Scientist: The site on this DUF1579 domain-containing protein is mostly β-strand, with charged side chains lying among aromatic and aliphatic ones. How does a minibinder cover the nonpolar surface without leaving polar groups buried and unpaired?

The target sequence is: METQEIAHNHLDKFVGKWNTQGLVLPTNTSAGIEVKGSDTYEWLPGGYFLLHKVDVSIGDDKVQTFEVIGLDKDANHYTMQHYDNKGNSGSMTATLADDLWIFKGESLLFKGRFSEEDTVFSGVWEQLNKEKVWTPYMNIKLSRDLS

The starting binder, 89 residues long, is: MSEKFKYEILEAKLVGAGEEENEAYKDLYLELAKKELEKLGEKVPEIDYSKPYEDGYKLSVILKDKETGEKRQIYIPIPKEVAEEYLKQ

The predicted pose of the binder on its target:
Amino acid sequence: METQEIAHNHLDKFVGKWNTQGLVLPTNTSAGIEVKGSDTYEWLPGGYFLLHKVDVSIGDDKVQTFEVIGLDKDANHYTMQHYDNKGNSGSMTATLADDLWIFKGESLLFKGRFSEEDTVFSGVWEQLNKEKVWTPYMNIKLSRDLS
Amino acid sequence: MSEKFKYEILEAKLVGAGEEENEAYKDLYLELAKKELEKLGEKVPEIDYSKPYEDGYKLSVILKDKETGEKRQIYIPIPKEVAEEYLKQ
């Protein structure tokens, strides 16, 4: 099976519409903050790039992100470029090993996996703090919207 | 800790304890963290971080990856019987 075909199969599990629930974890100085909204994934023309759209609220703060995901050096490595409603843009890399997805940027890290016959994708965002410690800060759960 | 354990334990604190208590019992919390992590073998579990606020005793632990030097914070639930052995002294 060709590398691009394997990568397509890995990314194809995301395709569709998802209901999003999450929690920004409480700290000593702040209460937890509910995350709610939707995530969608669809193939761009040609089938080489996956378009991911985030449309969530973190408390009263709306977060809307457009992200393009594509094959990197092999079928376990992917590039992610994103642009959001606050004028920010950037990149992350994704890796897949032993059914664990890791999305990594300079100071952000997500670890998650599919469950429930691929109808749930869930994980934890971590943030690199000033002491250079990866610290969990937000749980998320995507539940497939079949309506 | 087995020689194949991937991480060094840098810090262990009891969730909910103040700075004075955590300093006073620092070595005890480190020992307890080592004991609980040995039960997991070479793998650090994928932790449901929502649980530090709902269930019994937990340790907040900072680990350092021996190979990469990368540090991470995790929460280790302490079984009731272990907590009673070490914390009700």

Colleague: In the starting model, the binder's third strand pairs with the backbone of target W134, and its side chains reach the residues nearby. Every structure and outcome here comes from prediction, with no assay behind it.

Scientist: The start is our running best, then. What does R72Q/Y75H, in that third strand, do?

Colleague: Predicted affinity falls steeply. Binder R72 normally forms a salt bridge with target E126, close to the like charge of target K111, while binder Y75 rests on target P136. The variant has no reliable placement, so I can't describe its contacts or separate the two substitutions.

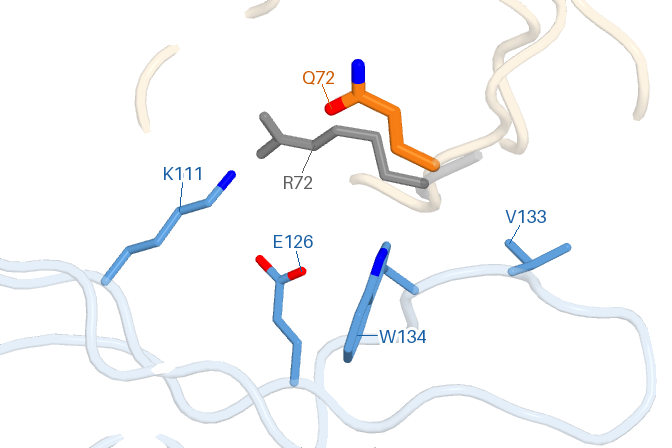
R72Q near target K111, E126, V133 and W134, with the old side chain in gray, the new one in orange and target residues in blue. The close-ups each come from a single predicted structure, whose polar contacts are dashed; some don't hold up in repeat predictions, and the text doesn't count them.

Scientist: What about E70R/K71Q, on the same strand?

Colleague: That design scores far below the start. Binder E70 lies against target W134 and hydrogen bonds to it, and binder K71 contacts target V133 while pairing with the W134 backbone. Reversing one charge and removing the other may upset this stretch, but the new arrangement is too uncertain to show how.

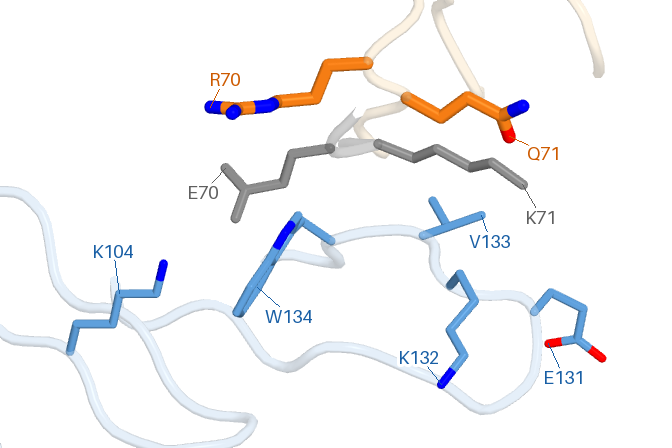
E70R/K71Q with target K104, E131, K132, V133 and W134.

Scientist: And R72K alone?

Colleague: It is predicted to weaken binding greatly, and the binder no longer docks convincingly. Lysine keeps the positive charge, so charge alone is not enough. It is shorter than arginine and lacks the flat guanidinium group, so it may meet target E126 with poorer geometry.

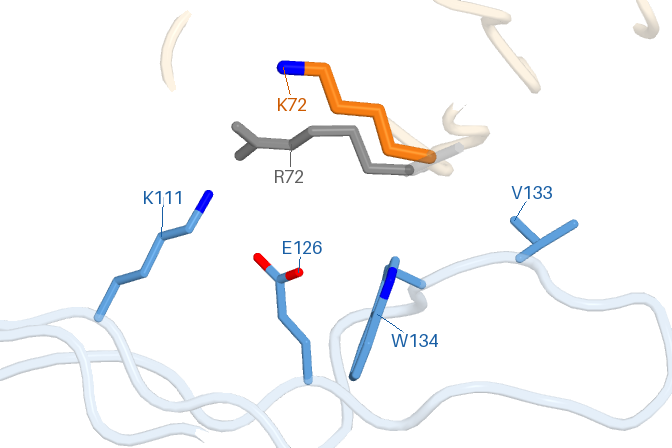
R72K beside target K111, E126, V133 and W134.

Scientist: How does Y49V/K71Y fare, changing a loop as well as the strand?

Colleague: Computed binding goes down sharply. In the start, binder Y49 only grazes target N139, and binder K71 lies along target V133. Tyrosine could in principle keep the backbone pairing at 71, yet no dependable complex emerges. Either substitution could be responsible.

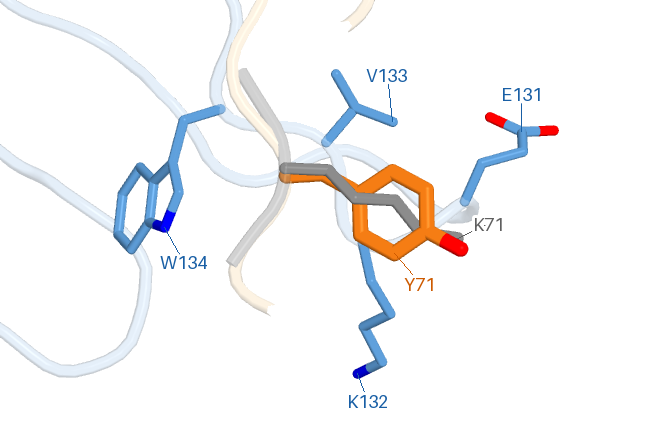
K71Y laid onto the earlier design's pose, near target E131, K132, V133 and W134.

Scientist: What happens with the loop substitution Y53P?

Colleague: Predicted affinity is about level. The tyrosine leans on target P26, whereas the proline finds no lasting partner, which suggests that this contact is dispensable. The start remains the running best.

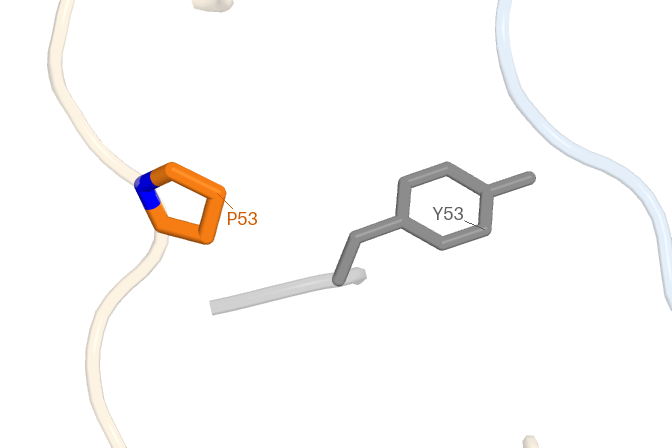
Y53P, with the old binder laid onto the new pose and no target residue near enough to draw.

Scientist: And K71D by itself?

Colleague: It is predicted to diminish binding severely, leaving the binder's position unresolved. Lysine's long aliphatic stem can lie on target V133, and aspartate offers a short side chain of opposite charge. Lost packing and altered electrostatics are both plausible causes.

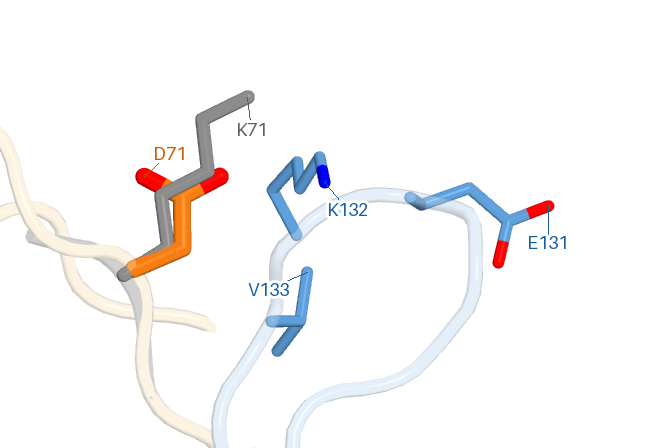
K71D laid onto the earlier design's pose, beside target E131, K132 and V133.

Scientist: What does R72H give?

Colleague: Predicted affinity rises, and this becomes the running best. Binder H72 hydrogen bonds to target E126 in place of the salt bridge and sets its ring against target W134, although binder E70 loses its hydrogen bond to that tryptophan. A mostly neutral histidine may also ease repulsion from target K111. Glutamine is neutral too and fares badly alongside Y75H, so the ring may matter as well.

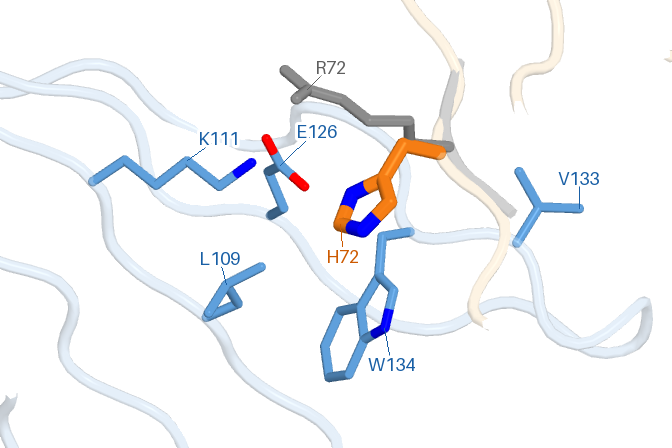
R72H among target L109, K111, E126, V133 and W134.

Scientist: With H72 carried forward, what about E46R/E70K, in a loop and the third strand?

Colleague: It scores far below the running best. There, binder E46 forms a salt bridge with target R113, and binder E70 forms one with target K104 while touching W134. Both substitutions would bring positive charge toward positive partners. Repulsion is a reasonable inference, though the variant gives no trustworthy structure to check.

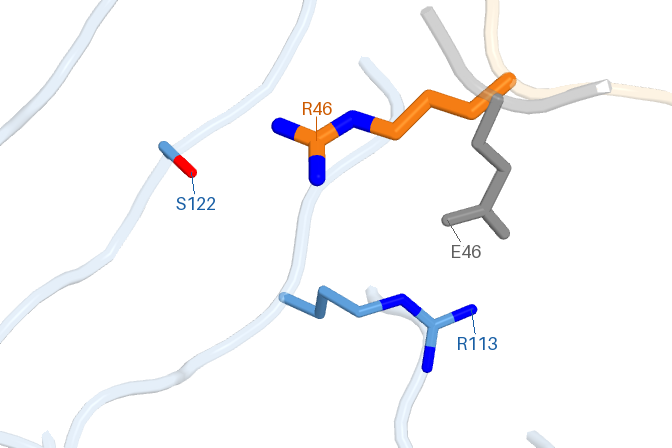
E46R laid onto the earlier design's pose, near target R113 and S122.

Scientist: And P45G/E46L, both in that loop?

Colleague: The pair is predicted to strengthen binding and joins the running best. Binder L46 gives up the salt bridge and nestles against target L100, K111, G112 and R113. Lysine and arginine have hydrocarbon stems, so a patch that looks charged can accommodate leucine. Binder G45 brushes target K111, where proline has no stable contact, and may let the loop adjust. Neither substitution is tested alone.

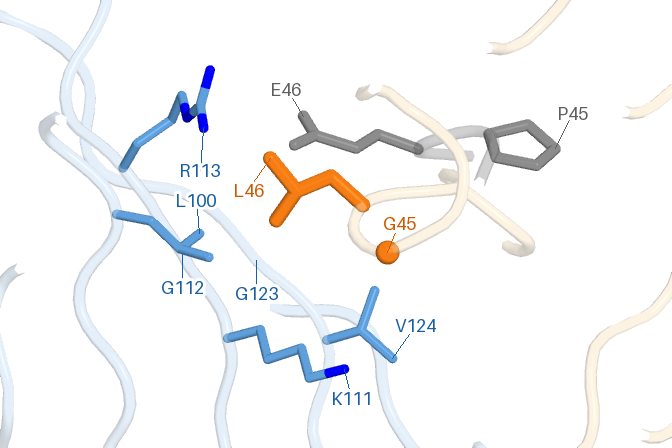
P45G/E46L with target L100, K111, G112, R113, G123 and V124.

Scientist: Back on the third strand, how does I74V/Y75W do?

Colleague: Computed binding goes up, making this the running best. Binder W75 spans target T135 and P136, where tyrosine covers only P136, and position 74 has no consistent contact either way. Elsewhere, binder Y7 gains a hydrogen bond to target K111, and binder Q73 trades its hydrogen bond to target T135 for packing against P136. The broader ring is a plausible cause, but valine may contribute indirectly.

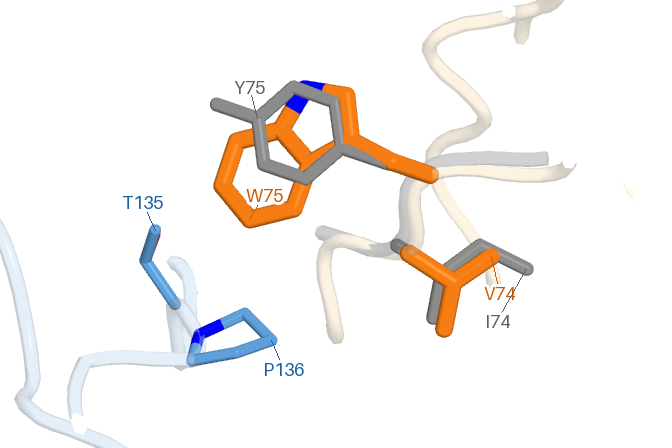
I74V/Y75W beside target T135 and P136.

Scientist: What does D27E, in the first helix, do to that design?

Colleague: Predicted binding is essentially unchanged, so it is not kept. Neither acid engages the target persistently. Binder Q73 recovers its hydrogen bond to target T135 and lets go of P136, apparently an even exchange.

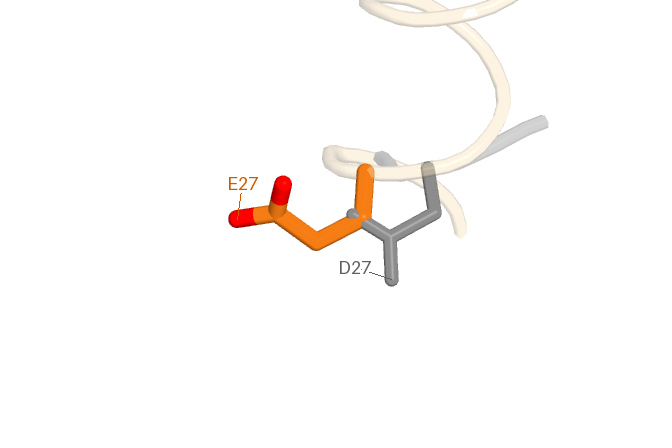
D27E, with no target residue close enough to draw.

Scientist: And D27E/E54K, which adds a charge reversal in a loop?

Colleague: It scores about the same as the running best, which stays in place. Neither position holds on to the target before or after, which probably explains the tolerance. Binder Q73 makes the same exchange as with D27E alone.

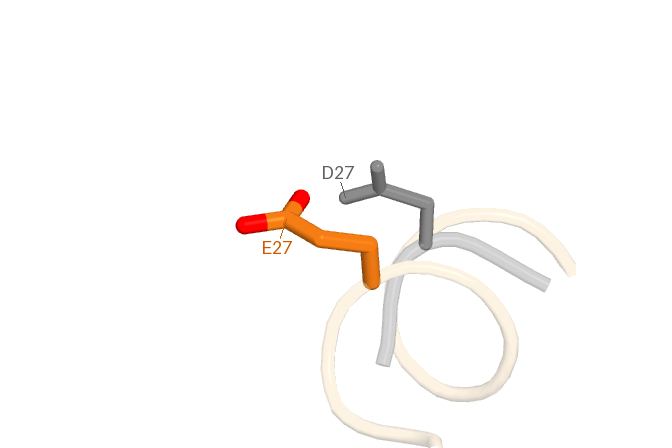
D27E in the D27E/E54K design, with no target residue within drawing range.

Scientist: What about I62P/Q73A, in the second and third strands?

Colleague: Predicted affinity falls a long way. Binder A73 keeps the backbone pairing with target W134 but loses glutamine's packing against T135 and P136, while binder P62 sits more fully on target V133 than isoleucine does. The whole binder shifts: its Y7 loses target K111, and its L46 loses target L100 and K111. Binder V15 now meets target T27, and binder K13 forms a salt bridge with target E131, though binder E11 brings a like charge close to it. Proline often distorts strands, so either substitution could drive the shift.

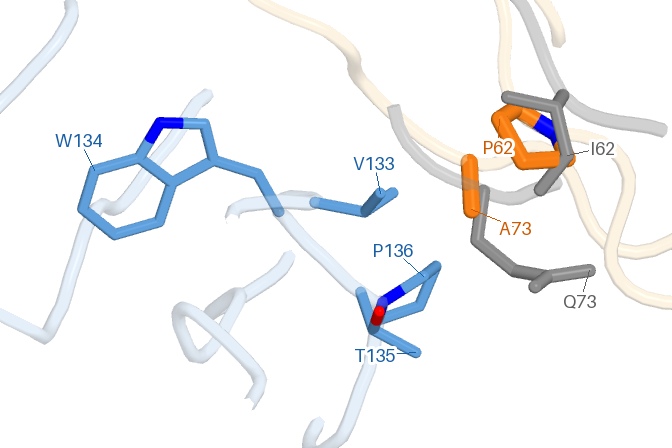
I62P/Q73A with target V133, W134, T135 and P136.

Scientist: How does I47N/E70A compare?

Colleague: It is predicted to weaken binding substantially. In the binder's loop, N47 keeps the hydrogen bond to target N139, as a backbone contact can. Binder A70 loses the salt bridge to target K104 and only skims W134, and binder W75 slips off target T135. New hydrogen bonds from binder H72 and Q73 to target K111 and T135, respectively, don't compensate. The contacts point toward position 70, without clearing I47N.

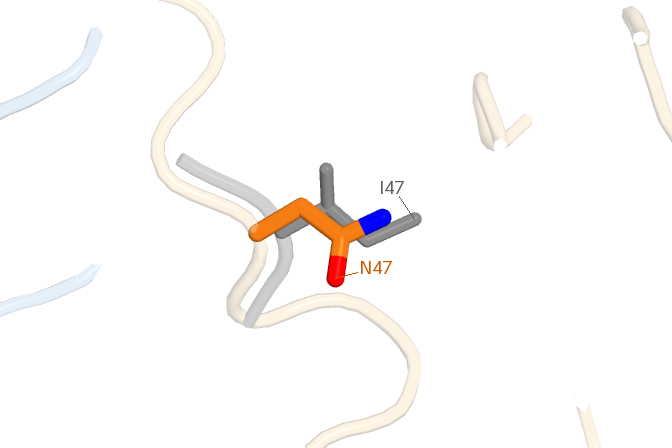
I47N, with no target residue near enough to appear.

Scientist: And D48L/Q73W, again in the loop and third strand?

Colleague: Computed binding goes down heavily. In the running best, binder D48 has only a glancing contact with target N139, whereas binder Q73 pairs with target W134 and fits against T135 and P136. Tryptophan may be too bulky there, or the loop may need aspartate. The variant can't be placed well enough to tell.

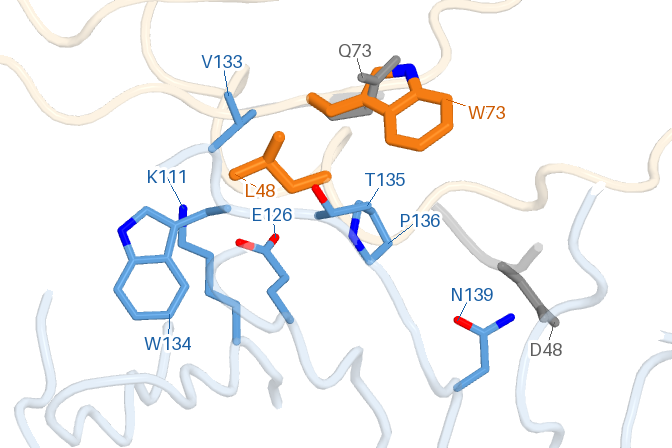
D48L/Q73W with target K111, E126, V133, W134, T135, P136 and N139.

Scientist: What comes of E70N/W75E?

Colleague: That design scores far below the running best. Binder N70 lacks the charge for a salt bridge with target K104 and scarcely reaches W134. Binder E75 makes no lasting contact where tryptophan covers target T135 and P136. Binder Y7 also loses target K111, and binder Q73 loses target P136. Both ends of this strand segment seem to loosen, and I can't divide the cost between them.

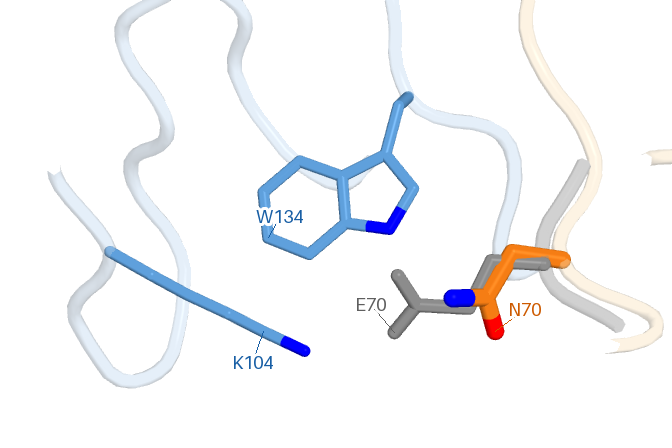
E70N beside target K104 and W134.

Scientist: Which design is best overall?

Colleague: The one carrying P45G/E46L/R72H/I74V/Y75W. Its predicted binding is far above that of the start, and its interface is modelled with confidence.

Its sequence is: MSEKFKYEILEAKLVGAGEEENEAYKDLYLELAKKELEKLGEKVGLIDYSKPYEDGYKLSVILKDKETGEKHQVWIPIPKEVAEEYLKQ

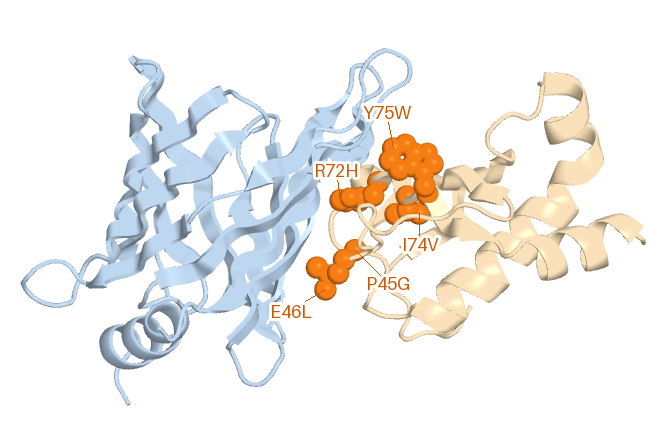
The whole final complex, with the target in pale blue, the binder in pale orange and side chains that differ from the start as orange spheres.

Scientist: So what does this target want from a binder?

Colleague: The predictions favor a strand that pairs with the backbone of target W134 through binder positions 71 and 73. Along it, they favor glutamate at 70 to meet target K104, lysine at 71 to lie on target V133, and histidine at 72 to engage target E126 and W134. Glutamine at 73 and a broad aromatic ring at 75 cover target T135 and P136.

Beyond that strand, the favored design has leucine at 46, next to glycine, against the patch around target L100 and R113. The backbones of binder I47 and Y49 hydrogen bond to target N139, and the Y49 ring lies on target L25, V124 and P136. Binder S50 contacts target L23, and binder Y7 hydrogen bonds to target K111.

The predictions argue most directly against aspartate at binder 71 and lysine at 72. From paired substitutions, and so less certainly, they also disfavor losing the acid at 70, positive charge at 46, proline at 62, a tiny or very bulky residue at 73, and an acid at 75.